# Shaping an antibody against a Haloferacales DUF1059 protein

The starting design is an antibody Fv that sits against helices and a loop of a DUF1059 domain-containing protein from Haloferacales. Every structure and binding outcome here is computed rather than measured.

Target: MDRNIVYIGDCLYECGFSVSVGNEDQAVEQLCEHHWDTHRLAIDPLDVSQFLQRRSYHGGRRSTNVSSKGLLS

Starting design: VH: EVKLVESGEGLVKPGGSLKLSCAASGFTFKRAEMSWVRQTPEKRLDWVAYISLGGSRAYYADTVKGRFTISRDNARNTLYLQMSSLKSEDTAMYYCTRDIPVDYRYLTDVWGTGTTVTVSS VL: DIVMTQSQKFMSTSVGDRVSVTCKASQNINNFLAWYQQKSGQSPKVVIYSASNRYSGVPDRFTGSGSGTDFTLTISNVQSEDLAEYFCHQNDNRVTTFGGGTKLEIK

The two are predicted to dock like this:
């Protein structure tokens, strides 16, 4: 029934920071803020939005997953 | 074409308040960090404040901290500056500016047309 | 704050000449410096970014040089439309600062 879309992005410097939020604009903002705060790096929000991973999660019975991947839109 | 147009000019007395607006067009407003920069009658340029993409963070020059509030409405493509407790030193032309990432730093690349604030007793 | 100093408030030149506007930072800012041109009655426009890169549409007679603390904007073959005030601007951090400006006059 309901579909939850999650936007996922990792720090470019692989420092362990990651975002996983249901709002694309928030994901972009949080990644940009992290890179400036932690790495002194202004990154292009338009590029960030294009490279976010998008995953869909559904409620219901869980089962053994064989594969599930969303691609950044 | 990228355009920024400020409004809300005024003559106010010391201690007064004024709210400036900046209408943005020609670019994806919600994907740009924005600032206010002012130019004094002596032509000095002073950065005033900047605001993050969604408005979750705002930073201010020490000279205006606690008196000015920057905000944005991404649905209306509009940047704001609420000014309170105005002083004569706040007299200036106020510019809305766009900040873009270039070479991993923020470059101010587009300036609005400016709006005048005069604080006089 | 990082203080940006333009020691020359006014400079006079003639069409066809070469002129240099200088700017000094109070600390090392690497190449995180921009130059702005402001013509009378207009808002500032970026001419140079990252110390030496021309912004889109800027004639190649404008060149920027320097790094660290000492920076120069050079205008070769000065034209009458180059009459303006020129400001340096550090963007090494989010608290940015401008130089005091240098007004270029054409005789």
């Amino acid at each position: 029934m309901d579909r939850n879309i999650v936007y996922i992005g990792d720090c470019l410097y692989e420092c362990g920071f990651s975002v996983s939020v249901g709002n694309e604009d928030q994901a972009v903002e949080q990644l940009c803020e992290h890179h400036w705060d932690t790495h002194r790096l202004a990154i292009d929000p338009l590029d960030v939005s294009q490279f976010l991973q998008r995953r869909s999660y559904h409620g219901g019975r869980r089962s053994t997953n064989v594969s599930s991947k969303g691609l950044l839109s | 074409e990228v355009k920024l147009v400020e409004s809300g000019e005024g003559l106010v007395k010391p201690g007064g308040s004024l709210k400036l607006s900046c209408a943005a067009s020609g670019f994806t407003f919600k994907r740009a960090e924005m600032s206010w920069v002012r130019q004094t009658p002596e032509k000095r340029l002073d950065w005033v404040a900047y605001i993050s993409l969604g408005g979750s963070r705002a930073y201010y020059a020490d000279t205006v901290k606690g008196r000015f509030t920057i905000s944005r409405d991404n649905a209306r493509n509009t940047l704001y500056l609420q000014m309170s407790s105005l002083k004569s030193e706040d007299t200036a032309m106020y510019y809305c500016t766009r900040d873009i990432p270039v070479d991993y730093r923020y470059l101010t690349d587009v300036w609005g047309t400016g709006t005048t604030v005069t604080v006089s007793s | 704050d990082i203080v940006m100093t333009q020691s020359q408030k006014f400079m006079s030149t003639s069409v066809g000449d070469r002129v240099s506007v200088t700017c000094k930072a109070s600390q090392n800012i690497n190449n995180f410096l921009a130059w702005y041109q402001q013509k009378s009655g207009q808002s500032p426009k970026v001419v140079i970014y990252s110390a030496s890169n021309r912004y889109s549409g800027v004639p190649d007679r404008f060149t920027g040089s320097g790094s660290g603390t000492d920076f120069t904007l050079t205008i070769s073959n000065v034209q009458s439309e180059d009459l303006a005030e020129y400001f340096c601007h550090q963007n090494d951090n989010r608290v940015t600062t401008f130089g005091g400006g240098t007004k270029l006059e054409i005789k």

Numbering runs sequentially along each chain. Heavy-chain Lys30 and Arg31 form salt bridges with target Asp25, while CDR-H2 meets the acidic target residues Glu29, Glu33 and Asp37. CDR-H3 lies against target Trp36 and the loop from Arg40 to Asp44, and the light chain reaches target Trp36 and Arg40.

## 1. Arginines to isoleucines

Heavy-chain Arg105 and light-chain Arg94 both rest on target Trp36, and Arg105 hydrogen-bonds to the target Arg40 backbone. What follows from heavy-chain p.Arg105Ile with light-chain p.Arg94Ile?

The variant is predicted to bind far more weakly than the start. No reliable pose emerges. Removing positive charges beside an acidic surface may contribute, but neither swap is isolated.

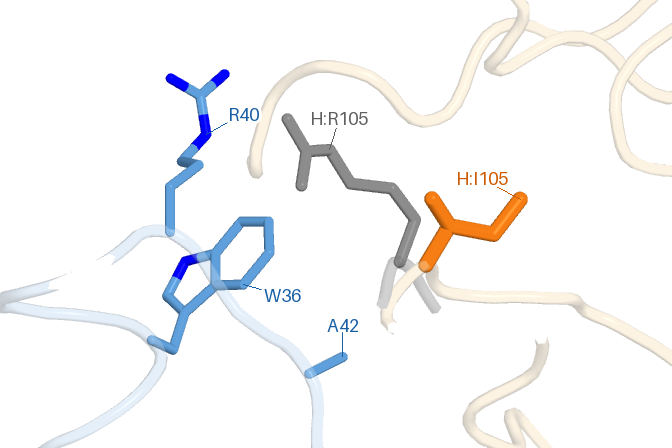
Heavy-chain p.Arg105Ile is overlaid on the starting pose near target Trp36, Arg40 and Ala42, with the old side chain gray, the new orange and target residues blue. Each close-up shows one of several predicted models, with close polar atoms joined by dashes; a bond that most other predictions lack is treated as absent in the text.

## 2. Larger side chains and new charges

Heavy-chain Ser52 hydrogen-bonds to target Glu29, heavy-chain Pro101 lies against target Ala42, Ile43 and Asp44, and light-chain Asn93 grazes target Trp36 and Arg40. How do heavy-chain p.Ser52Lys and p.Pro101Trp fare with light-chain p.Asn93Asp?

Together they are computed to be strongly unfavorable. The antibody's placement becomes uncertain, possibly because lysine and tryptophan crowd sites that held small residues.

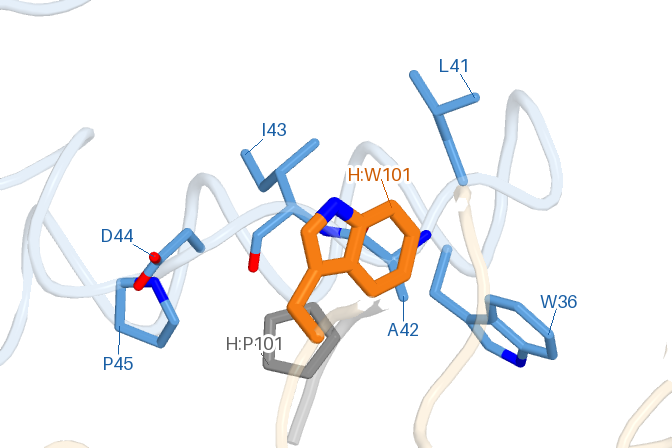
Heavy-chain p.Pro101Trp is overlaid on the starting pose near target Ala42, Ile43 and Asp44.

## 3. Amides in the heavy chain

The heavy-chain Gly54 backbone hydrogen-bonds to target Glu29, while heavy-chain Arg105 contacts target Trp36 and Arg40. What do p.Gly54Asn and p.Arg105Gln do?

They make a much poorer predicted binder, so the start remains the current lead. Without a dependable pose, contacts cannot explain the loss.

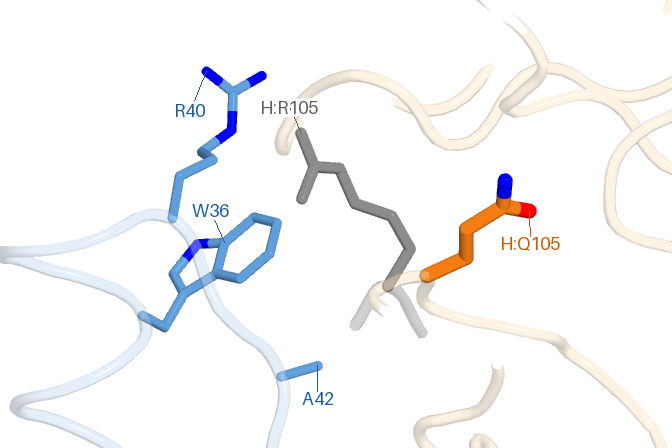
Heavy-chain p.Arg105Gln is overlaid on the starting pose beside target Trp36, Arg40 and Ala42.

## 4. Backbone contacts

Heavy-chain Gly55 makes a backbone hydrogen bond to target Glu29. Heavy-chain Tyr104 leans on target Leu41 and bonds backbone to backbone with target Ala42. What comes of p.Gly55Asn and p.Tyr104Ser?

The pair is predicted to stabilize the complex, and this variant becomes the current lead. Ser104 keeps the backbone bond, which needs no ring, but gives up the packing. Asn55 only brushes target Glu29, and heavy-chain Ser56 loses its backbone bond to that residue. These losses leave the gain unexplained.

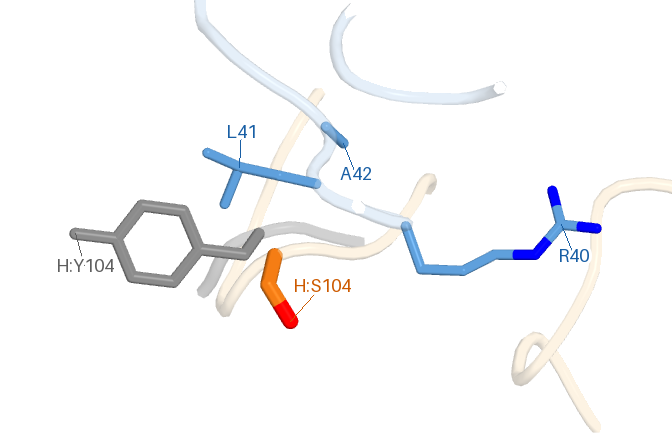
Heavy-chain p.Tyr104Ser is shown with target Arg40, Leu41 and Ala42.

## 5. Along the acidic helix

Heavy-chain Ser56 hydrogen-bonds to target Glu29 and Glu33, heavy-chain Arg57 forms salt bridges with target Glu33 and Asp37, and heavy-chain Arg105 meets target Trp36 and Arg40. How do p.Ser56Asn, p.Arg57Tyr and p.Arg105Leu compare?

This variant is predicted to bind much more weakly than the current lead, and its pose is unresolved. Tyrosine cannot replace the salt bridges, which is one plausible cost.

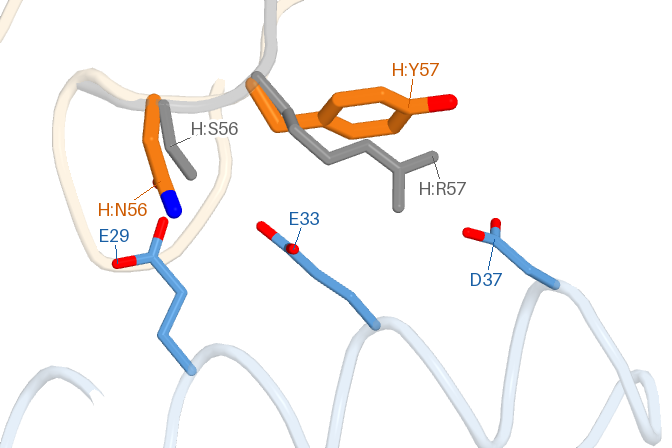
Heavy-chain p.Arg57Tyr and p.Ser56Asn are overlaid on the lead's pose near target Glu29, Glu33 and Asp37.

## 6. Aromatic swaps

Heavy-chain Leu53 nestles against target Val28, Glu29 and Pro45, and heavy-chain Tyr106 against target Trp36 and Ala42. What is the effect of p.Leu53Tyr with p.Tyr106Phe?

The swaps are predicted to destabilize the complex greatly. Tyr53 trades target Val28 for Cys32, Phe106 keeps its partners, and heavy-chain Ser52 loses its hydrogen bond to target Glu29. The new ring may displace CDR-H2, or the missing hydroxyl at position 106 may matter.

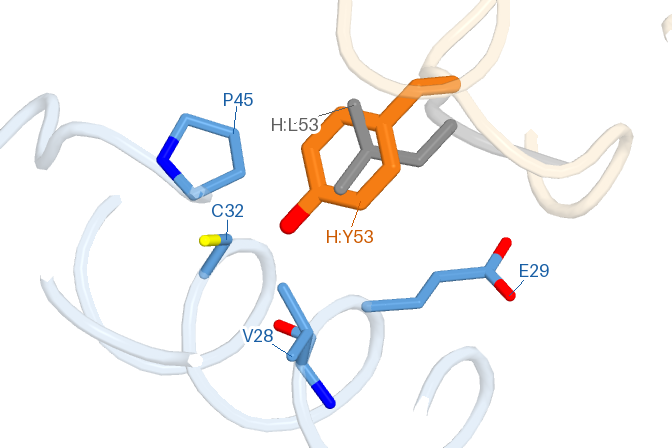
Heavy-chain p.Leu53Tyr appears among target Val28, Glu29, Cys32 and Pro45.

## 7. Across the heavy-chain loops

Heavy-chain Arg31 pairs with target Asp25 and lies along target Val28, Pro45 and Leu46. Heavy-chain Ser52 bonds to target Glu29 and Glu33, and heavy-chain Arg105 touches target Trp36 and Arg40. What happens with p.Arg31Trp, p.Ser52Tyr and p.Arg105Ile?

The result is a far poorer predicted binder with no trustworthy pose. Lost charge pairing and added bulk could both contribute.

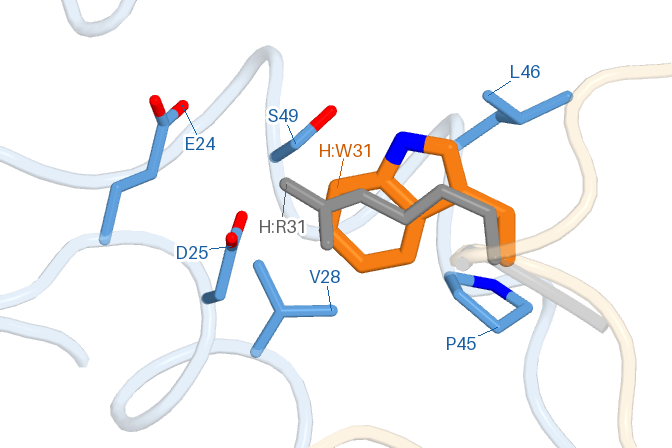
Heavy-chain p.Arg31Trp is overlaid on the lead's pose near target Asp25, Val28, Pro45 and Leu46.

## 8. Moving a ring within CDR-H3

Heavy-chain Ser104 shares a backbone bond with target Ala42, and heavy-chain Tyr106 covers target Trp36 and Ala42. How does the complex respond to p.Ser104Trp and p.Tyr106Thr?

The combination is computed to be highly unfavorable. No clear pose results. Perhaps a ring at position 104 cannot make up for the one removed at 106.

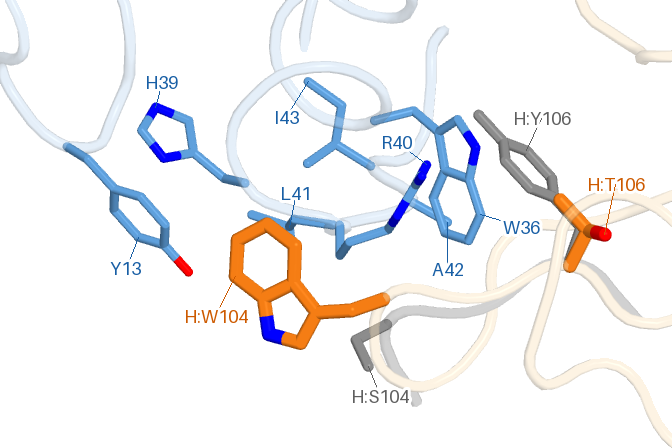
Heavy-chain p.Ser104Trp and p.Tyr106Thr are overlaid on the lead's pose near target Trp36, Leu41 and Ala42.

## 9. Smaller side chains

Heavy-chain Ser56 hydrogen-bonds to target Glu29 and Glu33, and heavy-chain Arg105 reaches target Trp36 and Arg40. What does trimming them with p.Ser56Ala and p.Arg105Ser do?

The variant is predicted to bind far more weakly and cannot be placed reliably. Alanine lacks a hydroxyl to offer the glutamates, which may be part of the reason.

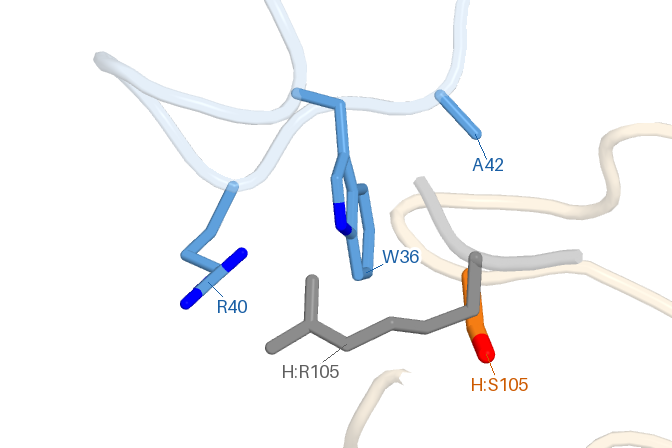
Heavy-chain p.Arg105Ser is overlaid on the lead's pose beside target Trp36, Arg40 and Ala42.

## 10. A shift in charge

Heavy-chain Asn55 skims target Glu29, heavy-chain Arg57 pairs with target Glu33 and Asp37, and heavy-chain Ser104 bonds to target Ala42. Where do p.Asn55His, p.Arg57Gly and p.Ser104Asp take the design?

They are predicted to destabilize the complex severely. The new contacts are uncertain, though removing the positive charge facing the helix is a likely cost.

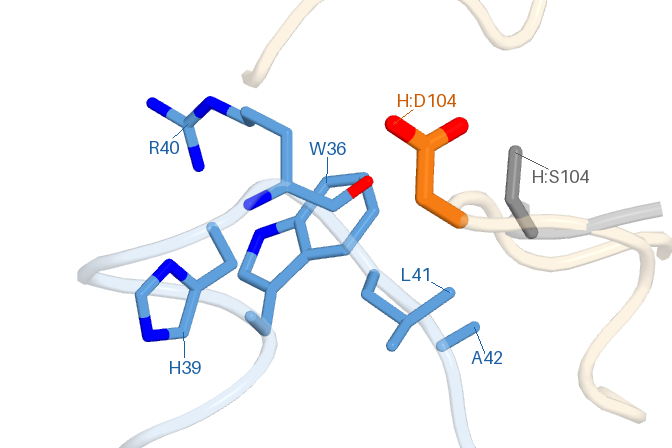
Heavy-chain p.Ser104Asp is overlaid on the lead's pose near target Arg40, Leu41 and Ala42.

## 11. Redistributing tyrosines

Heavy-chain Ser104 bonds to target Ala42, heavy-chain Tyr106 rests on target Trp36 and Ala42, and light-chain Val95 has no lasting target contact. What about heavy-chain p.Ser104Tyr and p.Tyr106Asp with light-chain p.Val95Tyr?

This is a much poorer predicted binder, lacking a settled pose. Since the start accommodates Tyr104, a likelier suspect is the carboxylate replacing the ring beside target Trp36.

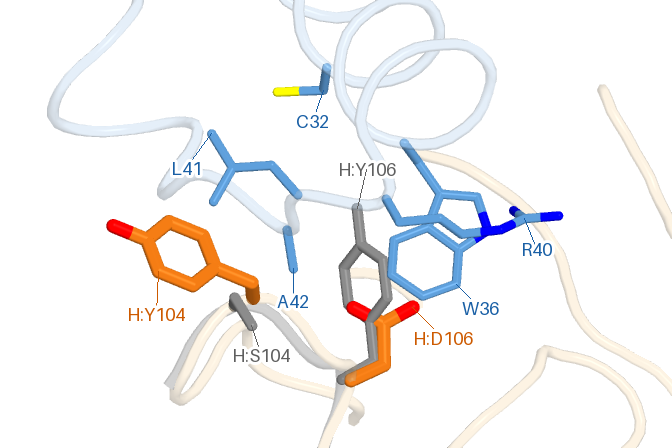
Heavy-chain p.Ser104Tyr and p.Tyr106Asp are overlaid on the lead's pose near target Trp36, Leu41 and Ala42.

## 12. Glycine and tryptophan

Heavy-chain Ser56 bonds to target Glu29 and Glu33, while heavy-chain Tyr106 sits against target Trp36 and Ala42. What do p.Ser56Gly and p.Tyr106Trp bring?

The pair is computed to be very unfavorable. The antibody adopts a different pose, with Gly56 just reaching target Asp47 and Trp106 against target Arg40. The lost hydroxyl and larger ring may together undermine the original fit.

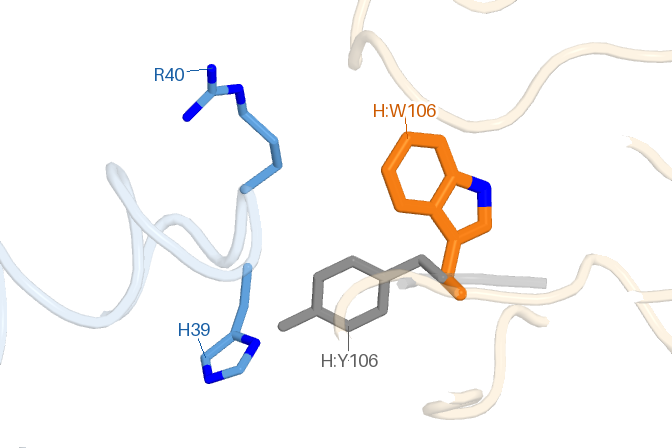
Heavy-chain p.Tyr106Trp is shown near target His39 and Arg40, with the lead overlaid on the new pose.

## 13. Around the target loop

Heavy-chain Leu53 contacts target Val28, Glu29 and Pro45. Heavy-chain Pro101 fits against target Ala42 through Asp44, and heavy-chain Ser104 bonds to target Ala42. How do p.Leu53Lys, p.Pro101Ile and p.Ser104Tyr perform?

The variant is predicted to bind much more weakly, with no convincing pose. Proline may hold CDR-H3 in shape, although its swap is not tested alone.

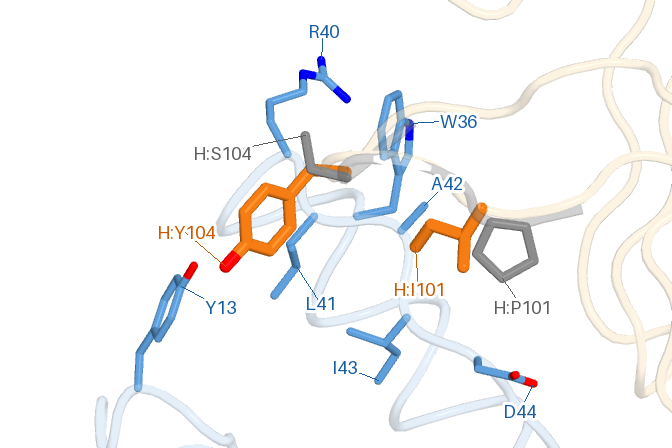
Heavy-chain p.Ser104Tyr and p.Pro101Ile are overlaid on the lead's pose along target Arg40 through Asp44.

## 14. The CDR-H2 turn and CDR-L3

Heavy-chain Gly54 bonds through its backbone to target Glu29, which heavy-chain Asn55 only grazes. Light-chain Asp92 brushes target Trp36. What results from heavy-chain p.Gly54Ile and p.Asn55Gly with light-chain p.Asp92Tyr?

The variant is predicted to bind more tightly and becomes the current lead. Ile54 keeps the backbone bond and adds packing against target Asp25, Gln26 and Glu29, while Gly55 and Tyr92 make only glancing contact. Heavy-chain Leu53 gains a backbone bond to target Glu29. Target Glu33 exchanges a hydrogen bond with heavy-chain Ser56 for one with heavy-chain Tyr50, and nears the like-charged heavy-chain Glu33. Isoleucine covering the helix's side-chain carbons plausibly helps, but the credit belongs to the set.

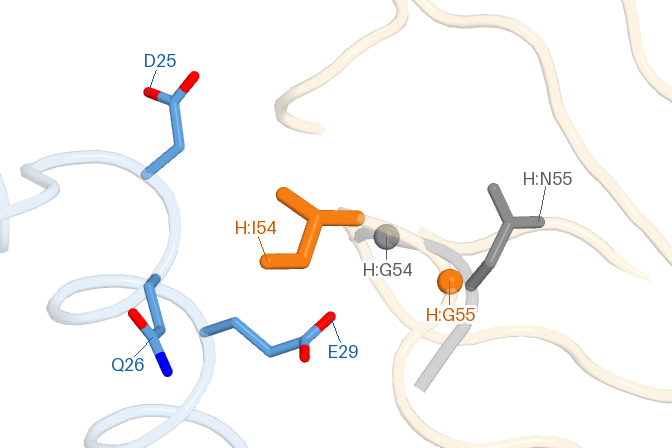
Heavy-chain p.Gly54Ile and p.Asn55Gly face target Asp25, Gln26 and Glu29.

## 15. Lysines and an aspartate

Heavy-chain Leu53 touches target Val28, Glu29 and Pro45, heavy-chain Arg57 pairs with target Glu33 and Asp37, and light-chain Tyr92 skims target Trp36. What changes with heavy-chain p.Leu53Lys and p.Arg57Lys plus light-chain p.Tyr92Asp?

Predicted binding is about the same, so the current lead stays. Lys53 keeps a backbone bond to target Glu29 and lies against target Cys32 and Pro45. Lys57 pairs with target Asp37, and Asp92 with target Arg40. Heavy-chain Ser52 and Ser56 gain helix contacts while heavy-chain Arg31 leaves target Leu46, so gains and losses may cancel.

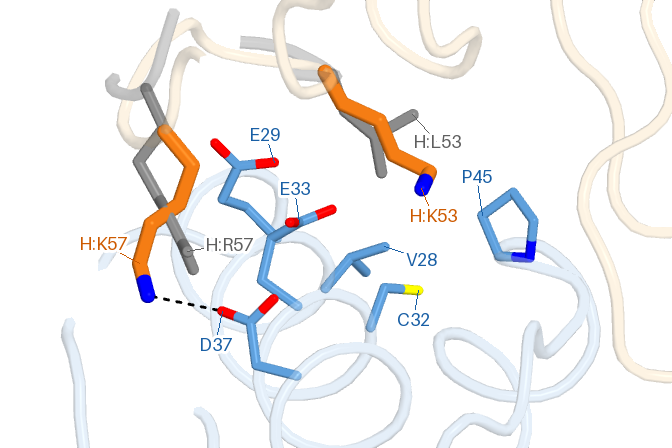
Heavy-chain p.Leu53Lys and p.Arg57Lys appear with target Glu29, Cys32, Glu33, Asp37 and Pro45.

## 16. Lysine and glutamine

Heavy-chain Arg57 forms salt bridges with target Glu33 and Asp37, while heavy-chain Arg105 now only grazes target Trp36 and Ala42. How do p.Arg57Lys and p.Arg105Gln fare?

They are computed to be favorable, and both enter the current lead. Lys57 rests on target Glu33 and keeps the bridge to target Asp37, while Gln105 stays peripheral. Heavy-chain Pro101 gains target Pro45, light-chain Tyr92 settles against target Arg40, and light-chain Arg94 gains a bridge to target Asp37. The benefit may come through these neighbors. The same glutamine appears in variant 3, so its surroundings or companion swaps seem to matter.

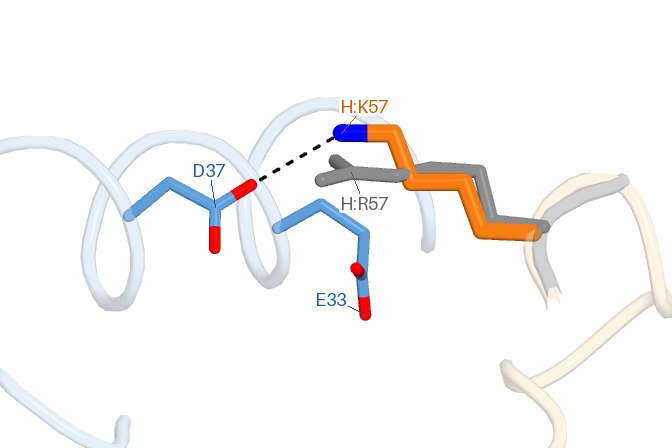
Heavy-chain p.Arg57Lys is shown beside target Glu33 and Asp37.

## 17. Around target Trp36

Heavy-chain Tyr106 lies against target Trp36 and Ala42. Light-chain Arg94 touches the same tryptophan and pairs with target Glu33 and Asp37. What follows from heavy-chain p.Tyr106Val and light-chain p.Arg94His?

The variant is a poorer predicted binder. Both new residues still meet target Trp36, but Val106 misses target Ala42, and His94 offers a hydrogen bond to target Glu33 in place of the salt bridges. Light-chain Tyr92 also loses its packing against target Arg40. Shorter reach and reduced charge probably contribute.

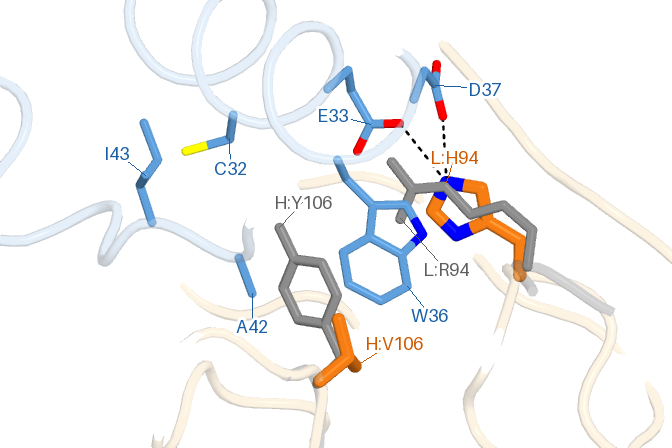
Light-chain p.Arg94His and heavy-chain p.Tyr106Val appear with target Glu33, Trp36, Asp37 and Ala42.

## 18. The interface rim

Heavy-chain Tyr59 has no persistent target contact, heavy-chain Ser104 bonds to target Ala42, and light-chain Asn91 brushes target Trp36. What do heavy-chain p.Tyr59Leu and p.Ser104Asp do alongside light-chain p.Asn91Val?

They are computed to be roughly neutral and are not kept. Leu59 and Val91 remain peripheral, while Asp104 retains the backbone bond and adds packing against target Leu41. Light-chain Arg94 loses its bridge to target Asp37, perhaps offsetting that gain.

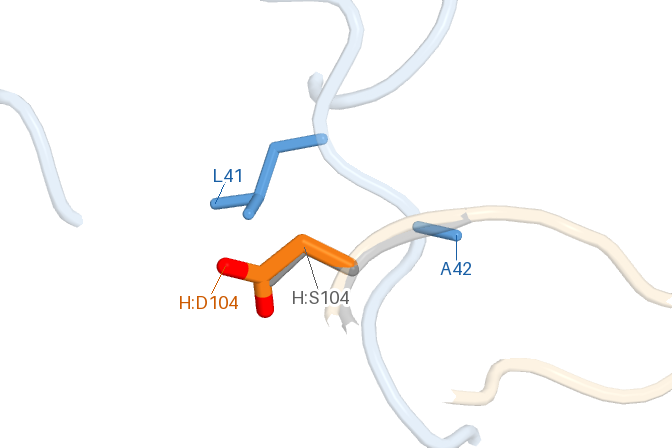
Heavy-chain p.Ser104Asp sits beside target Leu41 and Ala42.

## What this target wants

Variant 16 is the best overall, a far better predicted binder than the start, with a confidently modelled interface. It carries heavy-chain p.Gly54Ile, p.Arg57Lys, p.Tyr104Ser and p.Arg105Gln, plus light-chain p.Asp92Tyr. Heavy-chain position 55 is glycine again.

Final design: VH: EVKLVESGEGLVKPGGSLKLSCAASGFTFKRAEMSWVRQTPEKRLDWVAYISLIGSKAYYADTVKGRFTISRDNARNTLYLQMSSLKSEDTAMYYCTRDIPVDSQYLTDVWGTGTTVTVSS VL: DIVMTQSQKFMSTSVGDRVSVTCKASQNINNFLAWYQQKSGQSPKVVIYSASNRYSGVPDRFTGSGSGTDFTLTISNVQSEDLAEYFCHQNYNRVTTFGGGTKLEIK

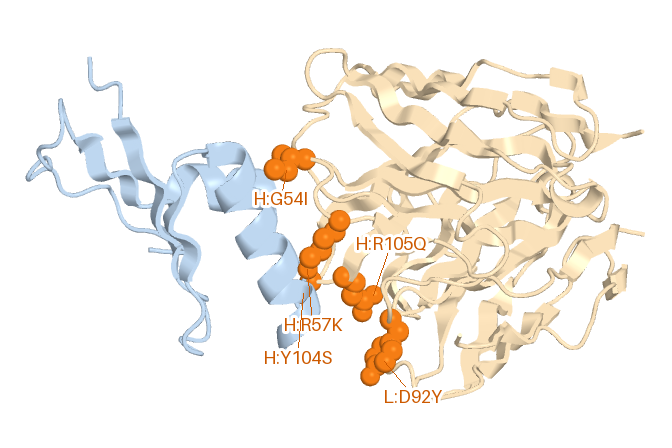
The final complex shows the target in pale blue, the antibody in pale orange and side chains that differ from the start as orange spheres.

The predictions favor positive charges and hydrogen-bond donors along the acidic helix. Heavy-chain Lys30 and Arg31 meet target Asp25, heavy-chain Lys57 and light-chain Arg94 meet target Glu33 and Asp37, and the small hydroxyl side chains of heavy-chain Ser52 and Ser56 hold target Glu29.

They also favor close packing: aliphatic heavy-chain Leu53 and Ile54 on the helix, heavy-chain Pro101 on the loop, aromatic heavy-chain Tyr106 against target Trp36 and Ala42, and aromatic light-chain Phe32 and Tyr92 against target Arg40. Heavy-chain position 104 works mainly through its backbone, and 105 can be neutral in the final setting.

The predictions disfavor combinations that replace heavy-chain Pro101, Tyr106 or Ser56, enlarge heavy-chain Ser52, or remove positive charge from heavy-chain positions 31 and 57 or light-chain position 94. Because every variant combines swaps, each single-position preference remains an inference.